# Designing a nanobody against a BrnT family toxin

The target is a bacterial BrnT family toxin.

Target sequence: MEFRWIEWNVQHIAQHGVEPEEAEEVVLTGVTMKGREDTLIATGPTSEGRFLFVVYKKDGNQVFVITARNMTEKEKRSWRKRYGKKKRRP

Starting nanobody, numbered sequentially rather than by an antibody scheme: QVQLQESGGGLVQPGGSLRLSCAASGDISRFFGWGWYRQSPGKQRELVATIDSDGDTNHVYSVKGRFTISRENAKNAWYLQMNSLKPEDTGVYYCHAADYSLKESWGQGTQVTVSS

The two are predicted to dock like this:
Amino acid sequence: MEFRWIEWNVQHIAQHGVEPEEAEEVVLTGVTMKGREDTLIATGPTSEGRFLFVVYKKDGNQVFVITARNMTEKEKRSWRKRYGKKKRRP
Amino acid sequence: QVQLQESGGGLVQPGGSLRLSCAASGDISRFFGWGWYRQSPGKQRELVATIDSDGDTNHVYSVKGRFTISRENAKNAWYLQMNSLKPEDTGVYYCHAADYSLKESWGQGTQVTVSS
Repeated sequence: MEFRWIEWNVQHIAQHGVEPEEAEEVVLTGVTMKGREDTLIATGPTSEGRFLFVVYKKDGNQVFVITARNMTEKEKRSWRKRYGKKKRRP
Repeated sequence: QVQLQESGGGLVQPGGSLRLSCAASGDISRFFGWGWYRQSPGKQRELVATIDSDGDTNHVYSVKGRFTISRENAKNAWYLQMNSLKPEDTGVYYCHAADYSLKESWGQGTQVTVSS
């Protein structure tokens, strides 16, 4: 899987304070669902605990991140209920 | 093949306004991101503003509050409204679209000159 970064998408996610590496991590480790117009959405935490909402497209082995932002508190709560482990210790 | 064509450039006094338009033709179904770039004399081309399919926009600091990018879904056209223009905004403005197959489309450029 190869991530493609150009000035457009690097700057577009930088507005939300998201680095390419953070978006990549969530695409690779998060929960994936279908978005609009053949997009994919990955949600979940980075290893540093930051919860992101990442919209991307996939074309063969190539991945192009369109946007990435922090999940809202409501989104994080819903995510933890649906996908999170309910263990107090992992 | 996709072609992008800018319009709306020209000569304007400081404090004036211009609206740039970009019209796209050809197979545009693979676009996911749209933008405007500019190149001032003697400088590298720089990003000015971006917009995505959800309407989320970004504007670089030097133009924030003065420039507004927008997109018209039905015609696949996007715009840059430029207000409160300054001499440092002078340059060639290019419209840009990003294709998820990693191809970028660029317009030919339109000159914007802000001078007394």

All structures and binding effects described here are predictions, not measurements.

## Mutant 1

What happens with isoleucine in place of the binder's Phe32 in CDR1 and phenylalanine in place of Asn58 in CDR2?

Result: Predicted binding is stronger. Ile32 keeps the old ring's contacts with the target's strand residues Phe64 and Ile66 and adds Lys57. Phe58 lies against the target's helical Gln15, as asparagine does, and also reaches Gln11, while binder Tyr37 loses contact with target Glu7. Broader packing may explain the gain, though neither edit can be credited alone. This mutant becomes the parent, the design that further edits build on.

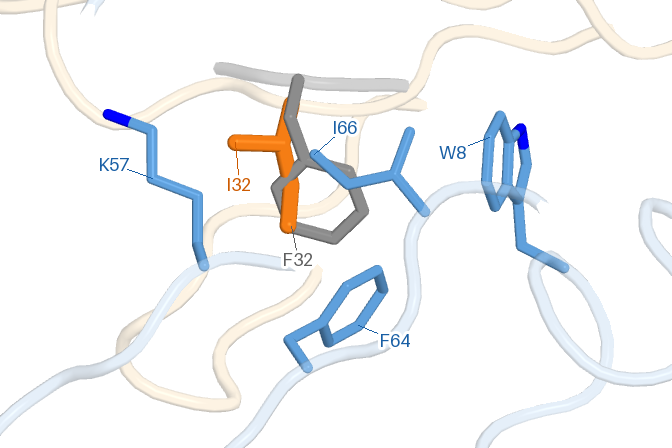
Isoleucine (orange) in place of Phe32 (gray), with target Trp8, Lys57, Phe64 and Ile66 (blue). Each close-up shows one of several predicted models, with close polar atoms joined by dashes; some don't hold up in repeat predictions, and the text doesn't count them.

## Mutant 2

How does leucine fare in place of His96 in CDR3?

Result: Predicted binding is far weaker, and the parent stays. Both side chains rest against target Trp8, and binder Tyr37 even regains target Glu7, so the contacts do not explain the loss. Histidine's flat, polar ring may provide a fit that leucine cannot.

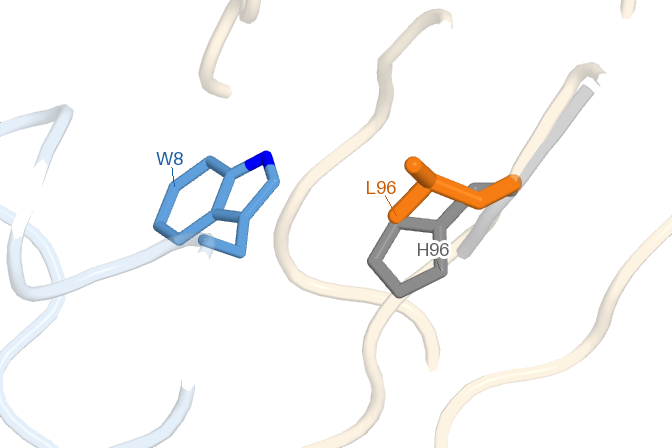
Leucine in place of His96, beside target Trp8.

## Mutant 3

What does isoleucine do in place of Tyr100 in CDR3?

Result: Predicted binding is about the same, so the parent keeps tyrosine. Isoleucine still meets target Lys57 but trades Asp59 for Phe64, apparently an even exchange.

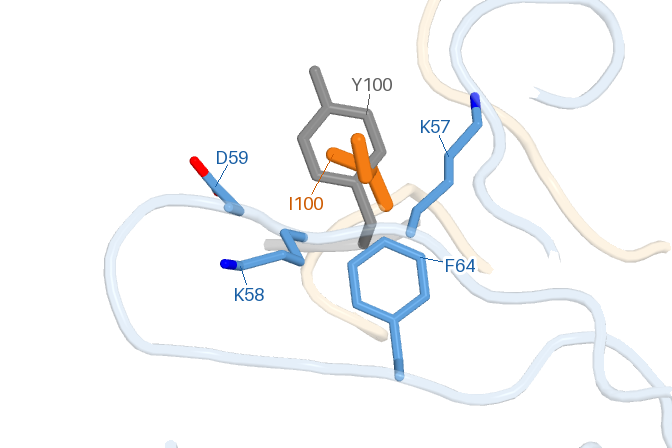
Isoleucine in place of Tyr100, with target Lys57, Lys58, Asp59 and Phe64.

## Mutant 4

What follows from proline in place of Asp52 in CDR2, with methionine in place of Ser101 in CDR3?

Result: The pair makes predicted binding much weaker and is dropped. In the parent, Asp52 sits against target Trp8 and His12 and hydrogen-bonds to the latter, while Ser101 only grazes target Asp59. The mutant cannot be placed reliably on the target. Proline removes the carboxylate and constrains the backbone, a plausible cause, but methionine could also contribute.

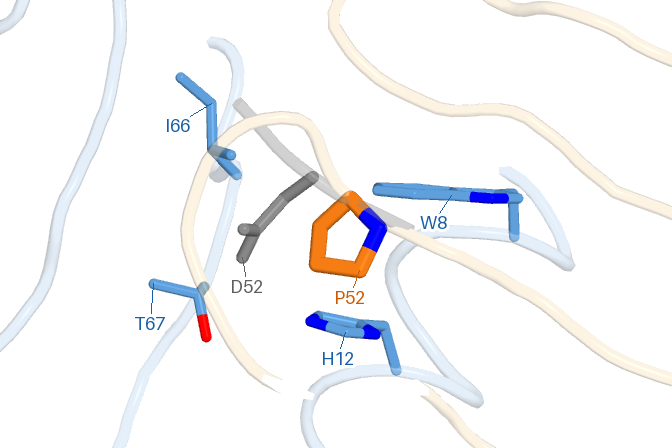
Proline in place of Asp52, with target Trp8, His12, Ile66 and Thr67.

## Mutant 5

What is the effect of methionine in place of Gly33 in CDR1?

Result: Predicted binding is far weaker, so glycine stays. Gly33 lightly touches target Trp8, and with methionine no dependable bound arrangement emerges. There may be no room for a long side chain, or the loop may need glycine's backbone freedom.

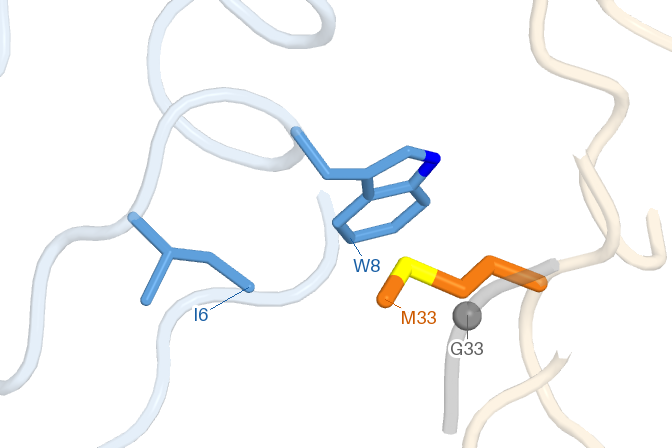
Methionine in place of Gly33, with target Ile6 and Trp8.

## Mutant 6

How does the binder respond to leucine in place of Asp54 in CDR2?

Result: Binding is predicted to be stronger, and this mutant becomes the parent. Aspartate's salt bridge to target Arg36 gives way to faint contacts with the target's strand residues Val55 and Thr67, and binder Asp52 now reaches target Ile66. Leucine may be easier to shield from water than a charged group, or may help the loop settle.

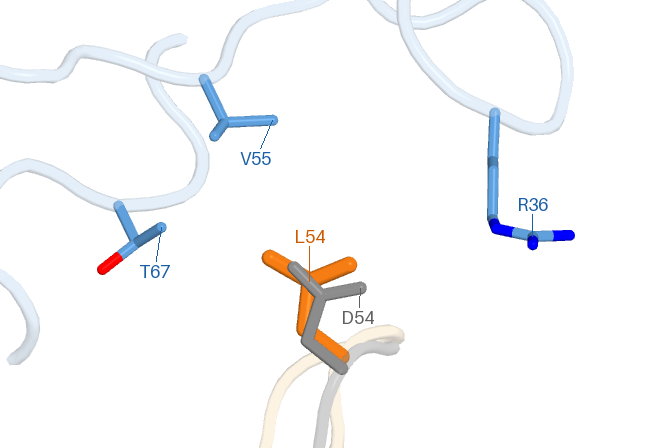
Leucine in place of Asp54, with target Arg36, Val55 and Thr67.

## Mutant 7

What happens with glutamate in place of Asp52 in CDR2 and aspartate in place of Glu104 in CDR3?

Result: Predicted binding is weaker, and neither edit is kept. The longer Glu52 retains its neighbours but loses the hydrogen bond to target His12. The shorter Asp104 leaves target Ile6 and forms a salt bridge with Arg4. Elsewhere, binder Asp56 and Asp99 gain contacts while Ile32, Thr50 and Leu102 lose some. Both charges are preserved, so geometry probably matters at one or both positions.

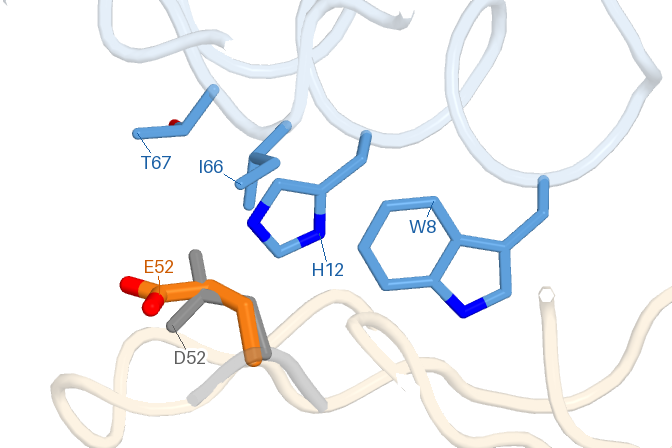
Glutamate in place of Asp52, with target Trp8, His12, Ile66 and Thr67.

## Mutant 8

What comes of isoleucine in place of Leu102 in CDR3?

Result: Predicted binding is essentially unchanged, and leucine stays. Leucine lies against target Arg4 and Gln62, whereas isoleucine merely brushes Arg4, suggesting that this packing contributes little.

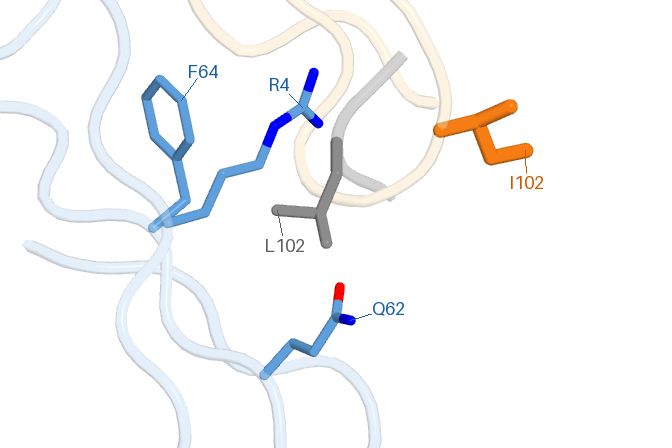
Isoleucine in place of Leu102, with target Arg4, Gln62 and Phe64.

## Mutant 9

How does lysine fare in place of Ser101 in CDR3?

Result: Predicted binding holds about level, so the parent keeps serine. Where serine hardly reaches target Asp59, lysine lies against it, forms a salt bridge and adds a backbone hydrogen bond to target Arg4. The cost of ordering and dehydrating a flexible, charged side chain may cancel these gains.

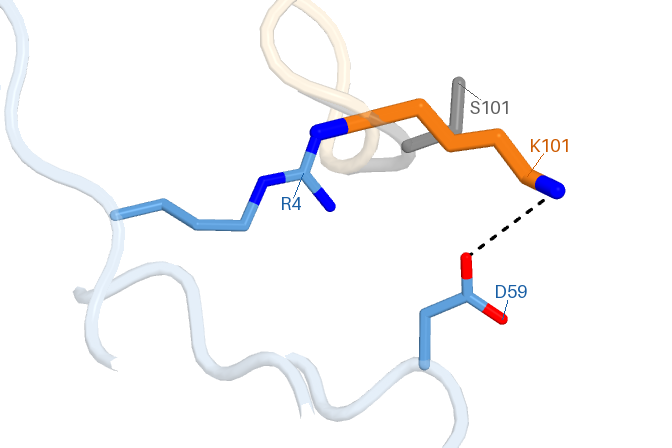
Lysine in place of Ser101, with target Arg4 and Asp59.

## Mutant 10

What follows from tryptophan in place of Ile51 in CDR2, with isoleucine in place of Tyr100 in CDR3?

Result: Together they give much weaker predicted binding, and the parent stands. Either residue at position 51 only skims target Trp8 and His12. Ile100 keeps target Lys57 and Asp59 and adds Lys58 and Phe64, but binder Ile32 loses target Ile66. Since Ile100 alone is neutral in an earlier parent, the likelier cause is the bulky tryptophan disturbing the binder's own packing.

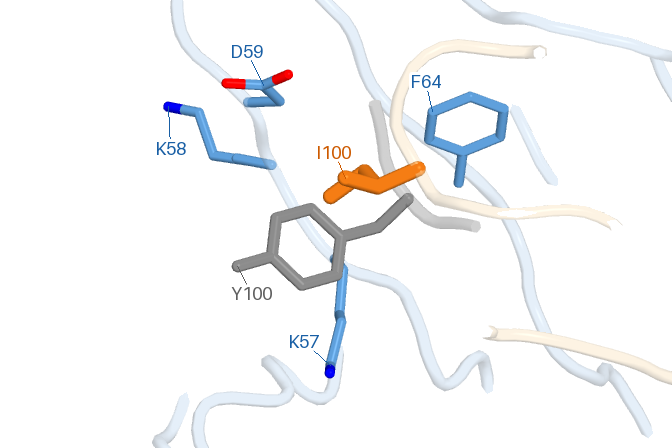
Isoleucine in place of Tyr100, with target Lys57, Lys58, Asp59 and Phe64.

## Mutant 11

What does alanine do in place of Arg30 in CDR1?

Result: Predicted binding is weaker, so arginine stays. Arg30 makes only glancing contact with target Asp59. Alanine makes no consistent target contact, and binder Tyr100 also loses Asp59. Arginine may help through longer-range charge attraction or by supporting the neighbouring loop.

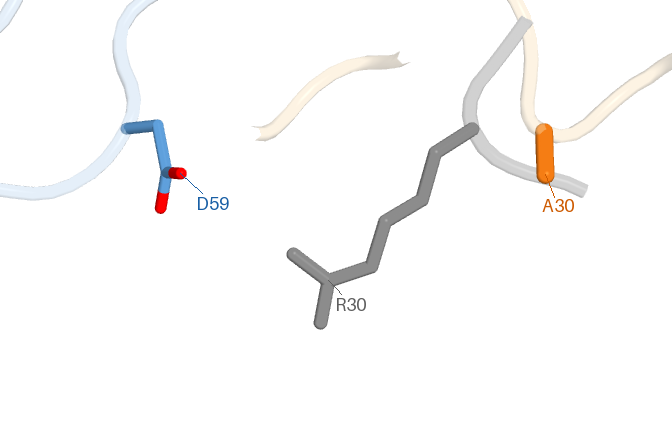
Alanine in place of Arg30, with target Asp59.

## Mutant 12

What is the effect of tyrosine in place of Trp34 in CDR1?

Result: The edit gives weaker predicted binding and is dropped. The backbone hydrogen bond to target Trp8 survives, so the contacts offer no explanation. Tryptophan's larger ring may brace the binding loops.

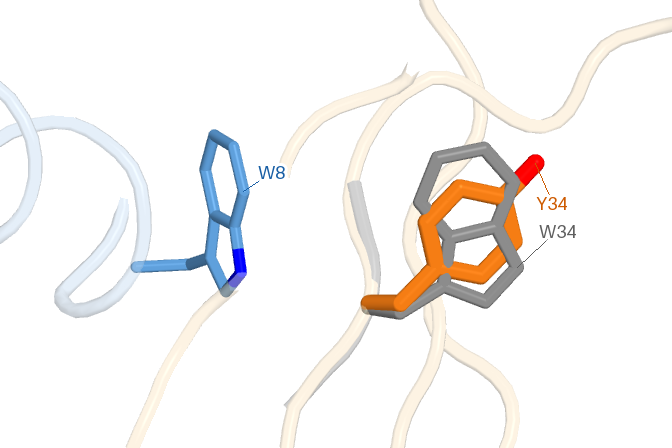
Tyrosine in place of Trp34, with target Trp8.

## Mutant 13

How does the binder respond to asparagine in place of Asp52 in CDR2?

Result: Binding is predicted to be far weaker, and aspartate stays. Asparagine still meets target Trp8, His12 and Ile66 and hydrogen-bonds to His12. Nearby, however, binder Thr50 loses its packing against target His12, and binder Asp56 its hydrogen bond to target His16. With the glutamate mutant, this suggests that the histidine-bearing helix prefers both aspartate's charge and its short reach.

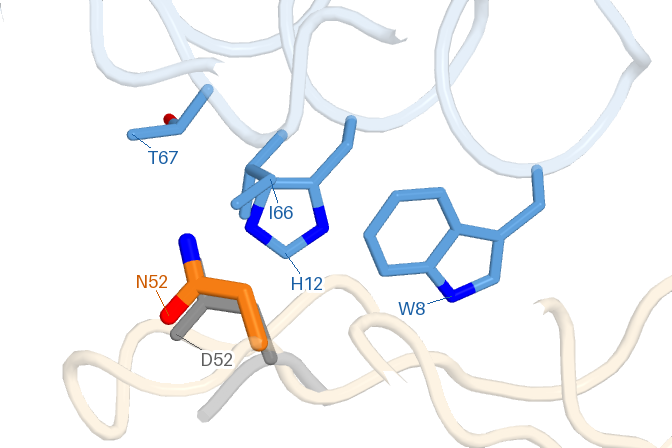
Asparagine in place of Asp52, with target Trp8, His12, Ile66 and Thr67.

## Mutant 14

What comes of arginine in place of Phe58 in CDR2?

Result: Predicted binding is weaker, so the parent keeps phenylalanine. Arginine retains contact with target Gln11 and Gln15 and even hydrogen-bonds to Gln11's backbone. A rigid, uncharged ring probably covers this helical surface at less cost than a flexible, charged chain.

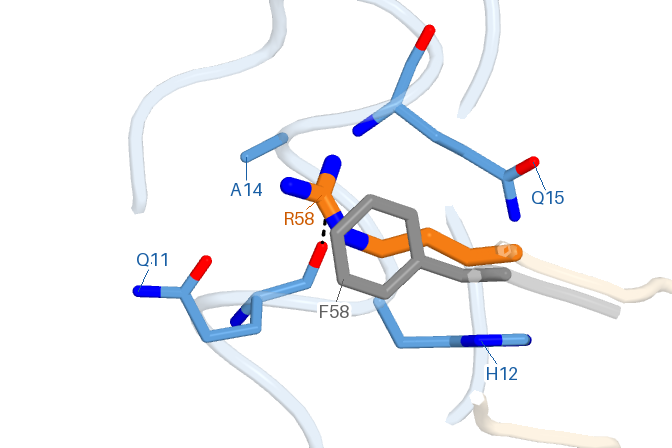
Arginine in place of Phe58, with target Gln11, His12, Ala14 and Gln15.

## Mutant 15

What happens with methionine in place of Trp34 in CDR1?

Result: Predicted binding becomes much weaker, and tryptophan stays. The backbone hydrogen bond to target Trp8 persists. Binder Tyr100 loses target Asp59, but binder Tyr37, Leu47 and Glu104 gain polar contacts, leaving the large loss unexplained. Methionine fares worse than tyrosine, which fits a structural need for a large aromatic ring.

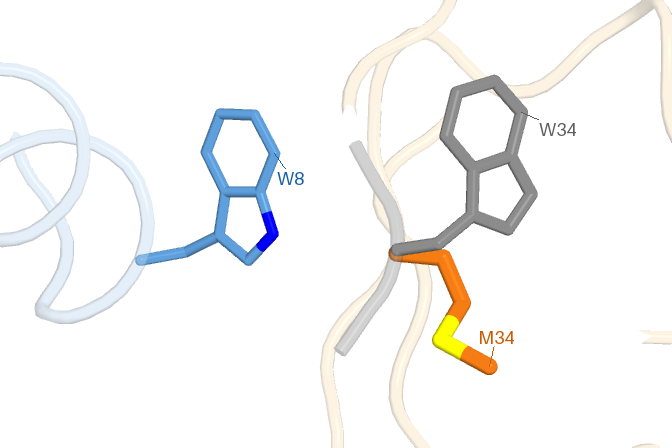
Methionine in place of Trp34, with target Trp8.

## Mutant 16

What does isoleucine do in place of Ala98 in CDR3?

Result: Predicted binding is stronger, and the edit is kept. Alanine meets only target Phe64, while isoleucine also reaches Ile6 and Trp8, probably filling a hydrophobic gap. Binder Leu47, Tyr100 and Leu102 gain hydrogen bonds involving backbone atoms with target Glu7, Glu37 and Arg4, respectively. Tyr100 gives up its packing against target Asp59, as does Leu102 against Arg4.

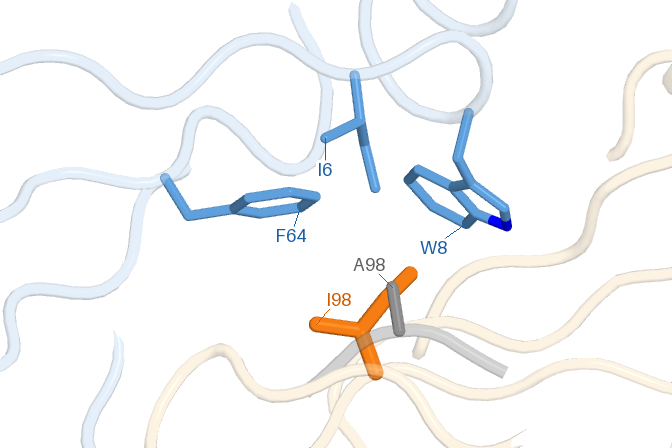
Isoleucine in place of Ala98, with target Ile6, Trp8 and Phe64.

## What the predictions favor

The best design is mutant 16, which carries Ile32, Leu54, Phe58 and Ile98. Its interface is confidently modelled, and its predicted binding is far stronger than the starting nanobody's.

Final sequence: QVQLQESGGGLVQPGGSLRLSCAASGDISRFIGWGWYRQSPGKQRELVATIDSLGDTFHVYSVKGRFTISRENAKNAWYLQMNSLKPEDTGVYYCHAIDYSLKESWGQGTQVTVSS

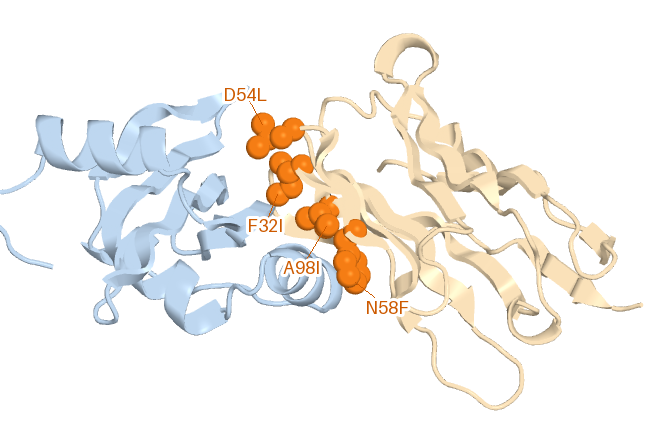
The final complex, with the target pale blue, the binder pale orange and side chains that differ from the start as orange spheres.

The predictions favor a binder that covers the target's Ile6, Trp8, Phe64 and Ile66 with branched hydrophobic side chains, here Ile32 and Ile98, and sets its His96 ring against target Trp8. Along the target's helix, they favor short polar groups, with binder Thr50 and Asp52 hydrogen-bonding to target His12 and binder Asp56 to target His16. An aromatic ring at binder position 58 suits target Gln11 and Gln15, and leucine is preferred to aspartate at binder position 54.

They also favor keeping the binder's Arg30, Gly33, Trp34 and probably Ile51, despite their modest direct contacts, while positions 100 to 102 tolerate some variation. Changes to avoid are bulk at 33, a smaller side chain at 34, leucine at 96 and replacing Asp52, even conservatively. An added salt bridge or hydrogen bond does not by itself ensure stronger predicted binding, and every improved mutant here introduces hydrophobic side chains.